# A minibinder against a DUF1566 domain

An arginine stood out in the site on this target, a DUF1566 domain-containing protein from Colwelliaceae. It sat in a loop beside a leucine, offering positive charge next to a hydrophobic surface. The binder had 94 residues, and each mutant was compared with the parent, the best design up to that point. All structures and effects described here were predicted by a model, and none was tested in the laboratory.

Target sequence: MKFNSTLISVALAGSTFAFSAIAQVETIRGVGSTTQHCVYNVKGTADNQRFNISDDGQSVLDNKTGLTWARCDLGQAWSDEQGRCLGEQEEVNWLDAHKSAQSYTAGGHNDWRVPNIKELYSLVEERCAGPAMNTQVFPSTFYADIYFSSTINNLKATGDSAYAFFSRLGQIQSVSKDDLLKVKYVRD

Starting binder: MLEPEPNDGDVREARLTSEGVVIFHVAVDDDDDEDDDEIVYVLIEGGSAEVLANATDDPDSPEASYTAEFDPASSTVTLTTSSGRTYRVTLVRL

Backbone model:
Amino acid sequence: MKFNSTLISVALAGSTFAFSAIAQVETIRGVGSTTQHCVYNVKGTADNQRFNISDDGQSVLDNKTGLTWARCDLGQAWSDEQGRCLGEQEEVNWLDAHKSAQSYTAGGHNDWRVPNIKELYSLVEERCAGPAMNTQVFPSTFYADIYFSSTINNLKATGDSAYAFFSRLGQIQSVSKDDLLKVKYVRD
Amino acid sequence: MLEPEPNDGDVREARLTSEGVVIFHVAVDDDDDEDDDEIVYVLIEGGSAEVLANATDDPDSPEASYTAEFDPASSTVTLTTSSGRTYRVTLVRL
């Protein structure tokens, strides 16, 4: 088999500049095994200016949706002194995710709830992976954390499944309610 | 909304952005170890595909080179490495 050398000759004068404009997209290489990767020159969807972090650091107002999120995940607490979420993220089944909301009091609020899948998906930063989220605003979400939503999978008659947010690429997948997953609480 | 659906098991997951970028998470070798997996960003524009960037979680691994093709008839995006290995997703409406 001979090499086909028919490179696009018609594009030589004009297409070179178009390709150079695309090449302005920069690669960010992570260091270590679980570093977030983001491309530049792709429009971000969850940049810092979208969010207003509360004065006590414990909650995040999303100006795009009007929702307020807990800054840290279930099992953790925000530390102003250390500038991060402390403690280990809890992994709980679907029922316990809802039960734990009843005792969750971040920021002095008592109306935290498990988000539905559309609410979770709204947090996606489309130009990033590992996770596909703004980690300066939400520092608990790490690499490929998976979060329960309150949205049940209505396509299964058994009712044993719910949708979850897979943060590595920002995807929605159905999971068993018996799986042990992380929880990010939201309030109106 | 179009969503990428992997056509082979070496694509662990994929996502299509609102700007027409398909993000692949691919297995590089045949074991279950995800340390050397790659994330590859592919722009789909004007019926064609272009690799924007790729990255690995293992900083000691050499980066692979990728080319990408988009077949509008089947809505399939194919990544090909310099060694000839391919990864494939089909964009489907949900």
């Amino acid at each position: 088999m001979k090499f086909n050398s028919t490179l696009i000759s018609v594009a030589l004068a004009g297409s070179t500049f178009a390709f150079s404009a695309i090449a302005q997209v920069e690669t960010i290489r992570g260091v270590g095994s679980t570093t977030q990767h983001c491309v530049y020159n792709v429009k971000g969807t969850a940049d810092n200016q979208r969010f207003n972090i509360s004065d006590d650091g414990q909650s995040v107002l999303d100006n795009k949706t009007g929702l307020t999120w807990a800054r840290c995940d279930l099992g953790q607490a925000w530390s102003d002194e250390q500038g991060r979420c402390l403690g280990e993220q809890e992994e709980v089944n679907w029922l316990d995710a809802h039960k734990s909301a009843q005792s969750y009091t971040a920021g002095g609020h008592n109306d935290w709830r498990v988000p539905n899948i559309k609410e979770l998906y709204s947090l996606v930063e489309e130009r990033c992976a590992g996770p596909a989220m703004n980690t300066q605003v939400f520092p608990s979400t790490f690499y490929a954390d998976i979060y329960f939503s309150s949205t049940i999978n209505n396509l299964k008659a058994t009712g044993d499944s719910a949708y979850a947010f897979f943060s590595r690429l920002g995807q929605i997948q159905s999971v068993s309610k018996d799986d042990l997953l992380k929880v990010k609480y939201v309030r109106d | 909304m179009l969503e990428p659906e992997p056509n082979d098991g070496d694509v662990r997951e994929a996502r299509l952005t609102s700007e027409g970028v398909v993000i692949f998470h691919v297995a590089v070798d045949d074991d279950d170890d995800e340390d050397d997996d790659e994330i590859v960003y592919v722009l789909i524009e004007g019926g064609s595909a272009e690799v924007l960037a790729n990255a690995t979680d293992d900083p000691d691994s050499p980066e692979a080179s990728y080319t990408a093709e988009f077949d509008p008839a089947s809505s399939t995006v194919t990544l090909t490495t310099s060694s000839g290995r391919t990864y494939r997703v089909t964009l489907v409406r949900l």

## The strands facing H37 and Q171

The first mutant changed A to Y at position 55, in the binder's fifth strand, where alanine rested against the target's H37. With tyrosine in place, predicted binding roughly matched the parent's, and the swap was dropped. The pose shifted, with Y55 still against H37 and the binder's Y41 joining it. The larger ring apparently found room but added little.

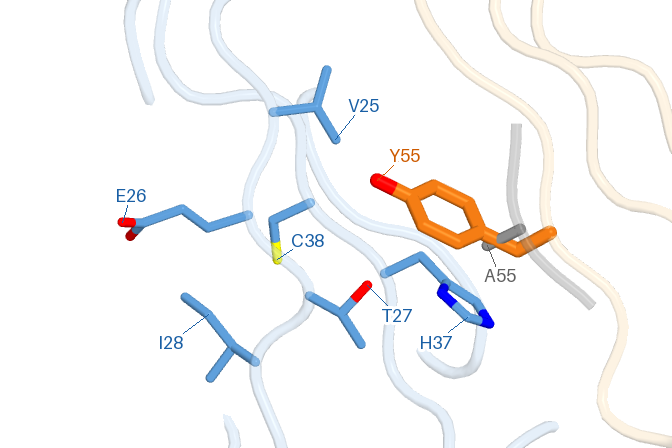
A to Y at position 55 near the target's H37 and I28, with the old side chain gray, the new one orange and target residues blue. Throughout, dashed lines are the polar contacts of just the one model drawn; the text goes by what most predictions agree on, which may be fewer bonds.

The next mutant combined A to I at position 14 with E to W at position 63. The backbone of A14, in strand 2, hydrogen-bonded to the target's Q171, while E63, in a loop, had no lasting partner. The pair rendered the binder less potent in the prediction and was discarded. No reliable pose emerged. A branched side chain may have crowded Q171, but neither swap could be blamed alone.

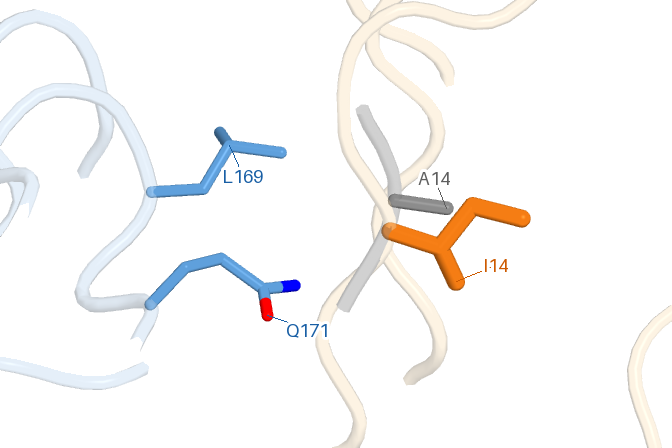
A to I at position 14, beside the target's L169 and Q171.

Another mutant paired A to H at position 14 with Y to L at position 41. Besides A14's link to Q171, this involved a strand 4 tyrosine that lay against the target's V39 and hydrogen-bonded to the backbone of H37 and A129. Swapped into the parent, these changes impaired predicted binding and were not kept. The model could not place the binder with confidence. Added bulk at 14 or the missing ring and hydroxyl at 41 could have been responsible.

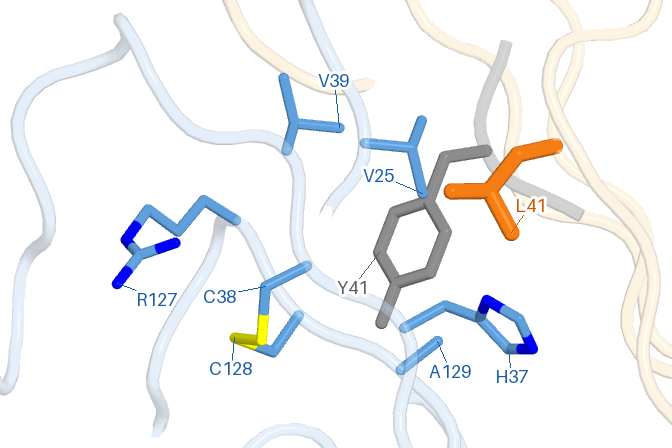
Y to L at position 41, near the target's H37, V39 and A129.

## Strand 5 and the loop beyond it

The swap of L to I at position 52 altered a strand 5 residue that only grazed the target's V25 and V42. Given isoleucine, the model expected improved binding, and this mutant became the parent. In a shifted pose, the backbone of I52 hydrogen-bonded to the target's N41 and the backbone of its E26. Binder residues N54 and T56 paired backbone to backbone with the target's I28, and T56 also with G30. Beta-branched residues favor extended strands, so isoleucine may have readied this edge for pairing.

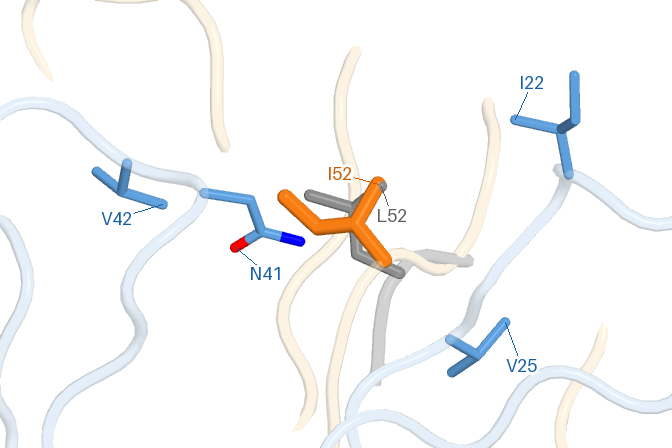
L to I at position 52, among the target's V25, N41 and V42.

In the following loop, D to I at position 57 replaced an aspartate that now just brushed the target's G30, V31 and G32. This variant was predicted to bind less strongly and was set aside. It had no dependable pose, which such faint contacts did not explain. Aspartate often stabilizes turns and may have done so here.

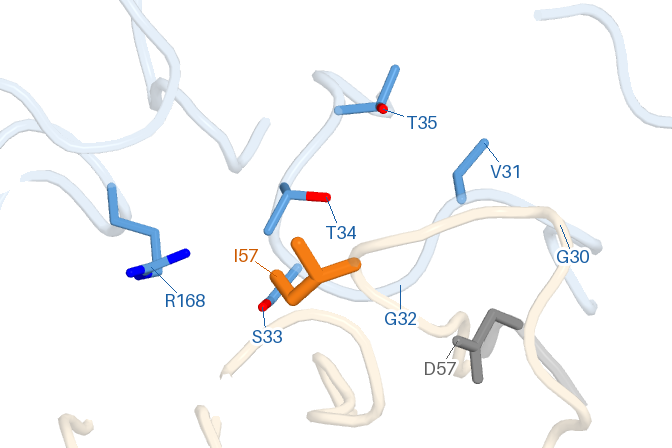
D to I at position 57, overlaid on the parent's pose near the target's G30, V31 and G32.

## The L169 and V39 faces

Back in strand 2 came R to H at position 15. The arginine lay along the target's L169 and G170 and hydrogen-bonded to the L169 backbone. With histidine in place, the binder far outperformed the parent in the prediction and succeeded it. H15 nestled among the target's Y121, L169, G170 and Q171, hydrogen-bonding to Y121 and the G170 backbone. Elsewhere, the binder's T56 and S61 reached the target's R29. A compact ring able to donate and accept hydrogen bonds seemed to suit this niche better than a long, flexible cation.

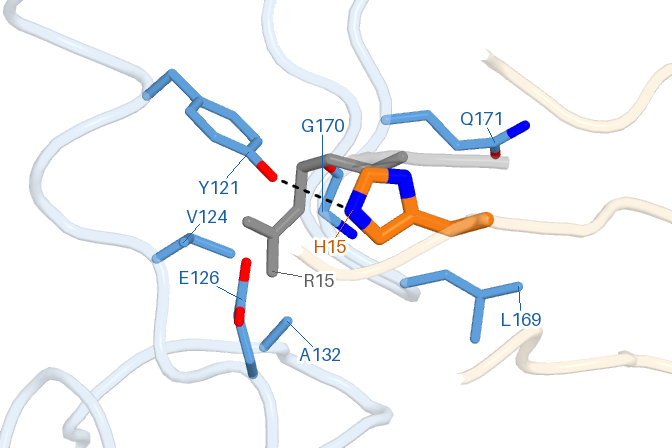
R to H at position 15, near the target's Y121, L169, G170 and Q171.

The swap of A to S at position 53 added a hydroxyl to a strand 5 residue touching the target's E26 and V39. It left the binder less potent in the model, and alanine stayed. Serine kept V39 and hydrogen-bonded to the target's H37 and E26 backbone. However, the pose moved, I52 lost its backbone pairing with E26, and the binder's E13 no longer lay against the target's R168. The new bonds apparently did not repay the displacement.

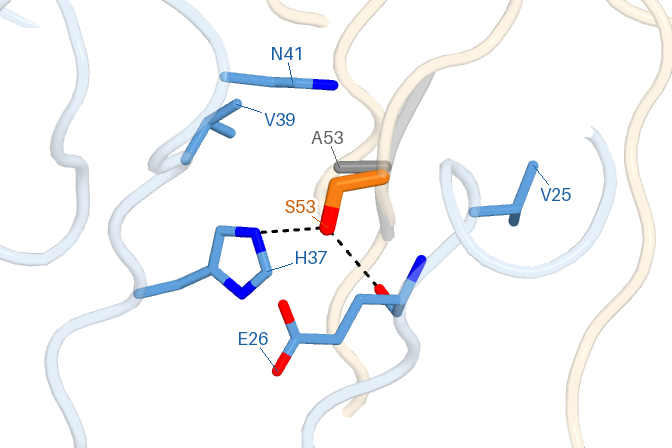
A to S at position 53, beside the target's E26, H37 and V39.

A double mutant made H to M at position 15 and V to T at position 51. H15 was bonded to the target's Y121 and G170, whereas V51, in strand 5, skimmed its V25. Together the swaps severely impaired predicted binding and were rejected. Methionine kept the histidine's neighbors without its hydrogen bonds, and threonine still skimmed V25. The pose shifted, costing binder contacts with the target's N41, V39 and R29. The lost bonds at 15 were the likelier cause, though that swap was not tested alone.

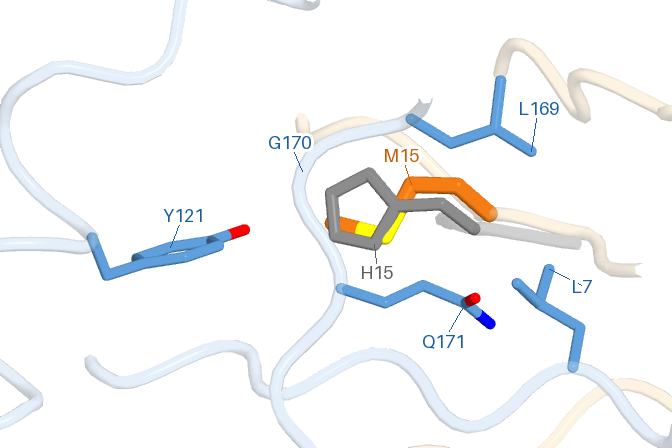
H to M at position 15, among the target's Y121, L169, G170 and Q171.

## Around F19 and R168

In strand 4, L to F at position 43 enlarged a residue that leaned on the target's F19. Given phenylalanine, the model expected greatly diminished binding, so leucine remained. No trustworthy pose was found. The rigid ring may have fitted poorly against F19 or within the binder's own fold.

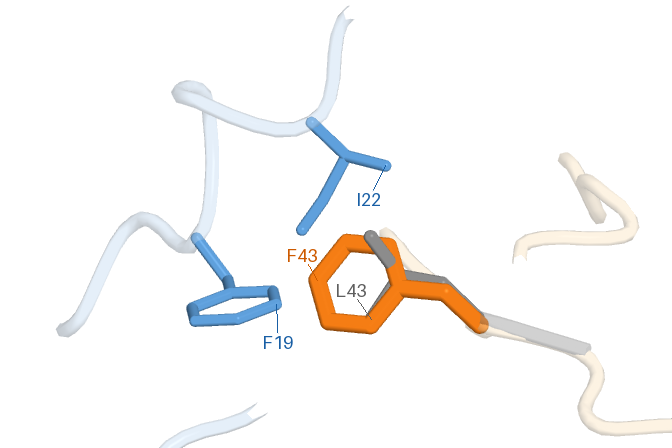
L to F at position 43, overlaid on the parent's pose near the target's F19 and I22.

The swap of E to R at position 13 reversed a charge in strand 2. The glutamate lay against the target's R168 and L169 and formed a salt bridge with R168. This variant was predicted to bind far less strongly and was abandoned. Its placement was uncertain, plausibly because attraction to R168 had become repulsion.

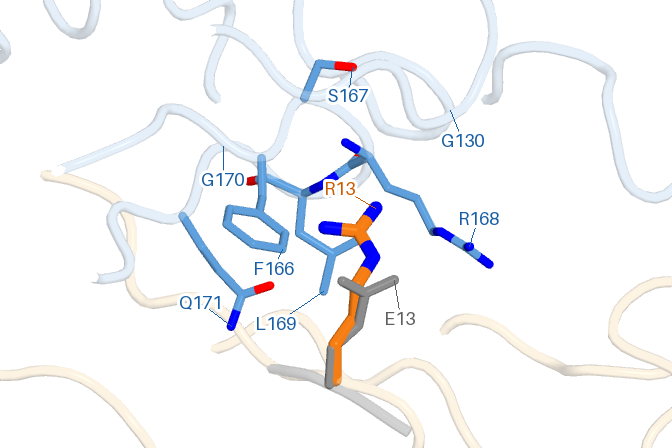
E to R at position 13, overlaid on the parent's pose near the target's R168 and L169.

## The flank from V25 to R29

Strand 5 next received E to A at position 50 and V to I at position 51. E50 had no persistent target contact, and V51 only skimmed the target's V25. With both in place, the binder underperformed the parent in the model, and neither was retained. The new residues gained nothing, while the binder's T56 and S61 lost the target's R29. The local contacts did not explain that distant loss.

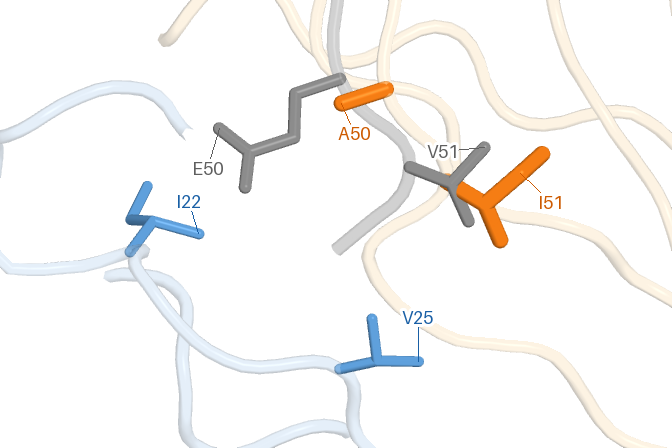
E to A at position 50 and V to I at position 51, near the target's I22 and V25.

The swap of I to Y at position 52 changed the residue whose backbone bonded to the target's E26 and N41. It rendered the binder much less potent in the prediction, and isoleucine stayed. The model settled on no convincing pose. Tyrosine also favors strands, so its bulk was the more likely problem.

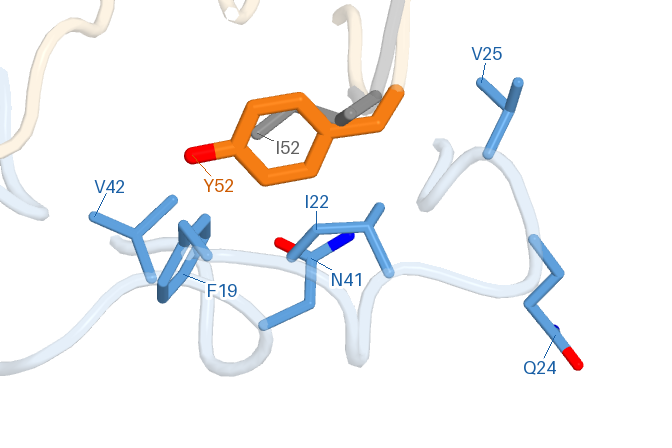
I to Y at position 52, overlaid on the parent's pose near the target's V25, N41 and V42.

Then E to W at position 63 returned on its own. In this parent, the loop glutamate formed a salt bridge with the target's R29. The swap impaired predicted binding and was dropped. Tryptophan found no steady partner, and the binder lost hydrogen bonds from S61 to R29 and from T56 to the target's I28. The charge pair had probably helped secure this flank.

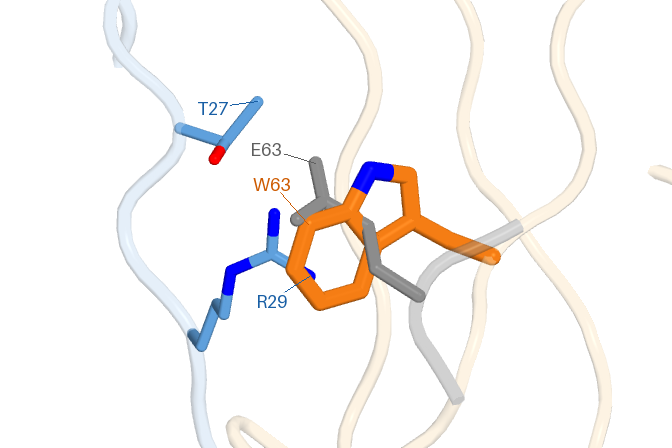
E to W at position 63, near the target's T27 and R29.

## The V39 face and the binder's periphery

One mutant joined E to Q at position 19 with Y to W at position 41. The loop residue E19 lightly touched the target's K43 and E126, and Y41 rested on its V39. Given both, the model expected improved binding, and the mutant became the parent. Q19 lay against K43 and hydrogen-bonded to its backbone and to E126, while W41 spread across the target's H37, V39 and A129. The pose shifted, pressing I52 against the target's N41 but undoing strand 5's pairing with E26. Less repulsion near E126, a broader ring, or both could have supplied the gain.

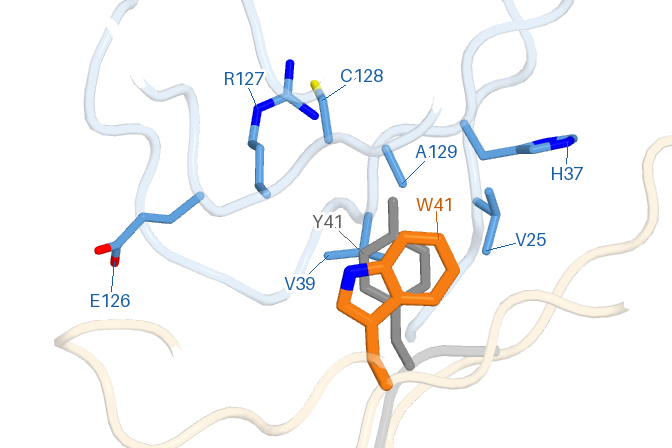
Y to W at position 41, near the target's H37, V39 and A129.

The swap of M to P at position 1 altered the binder's N-terminus, which had no regular contact with the target. This variant was predicted to bind about as strongly, and methionine was kept. Proline likewise stayed out of the interface.

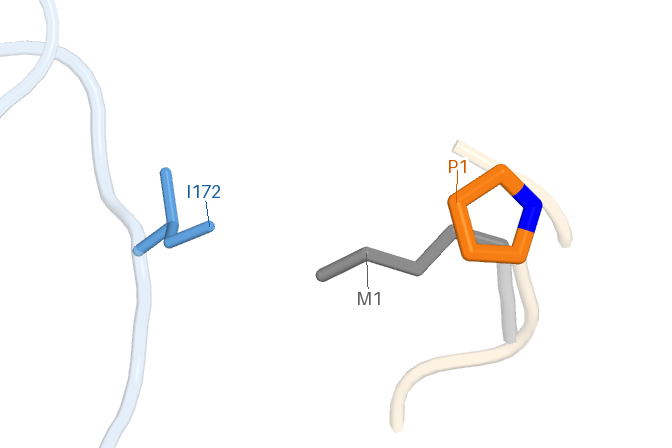
M to P at position 1, with the target's I172.

## What the site favored

The best design carried H15, Q19, W41 and I52, and it was predicted to bind far better than the starting binder, with a confidently modelled interface.

Final binder: MLEPEPNDGDVREAHLTSQGVVIFHVAVDDDDDEDDDEIVWVLIEGGSAEVIANATDDPDSPEASYTAEFDPASSTVTLTTSSGRTYRVTLVRL

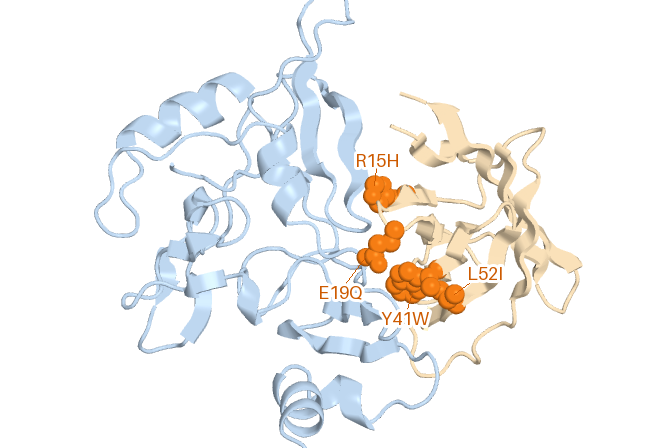
The final complex, with the target pale blue, the binder pale orange and side chains that differ from the start as orange spheres.

The predictions favored a binder that gripped the R168 loop with strand 2. This called for an acid at binder position 13, supported by E34, and histidine at 15 to hydrogen-bond with the target's Y121 and G170. Binder residues T17, S18 and Q19 met the target's E126 with neutral polar groups. Across the target's H37, V39 and A129, the model favored a broad aromatic at 41, though tryptophan was tested only alongside Q19. Strand 5 did best with isoleucine at 52 and alanine at 53, and glutamate was preferred to tryptophan at 63.

The predictions argued most strongly against positive charge at binder position 13 and aromatic rings at 43 or 52, and also against serine at 53 and isoleucine at 57. Larger residues at 14 and methionine at 15 were suspect, but appeared only in double mutants.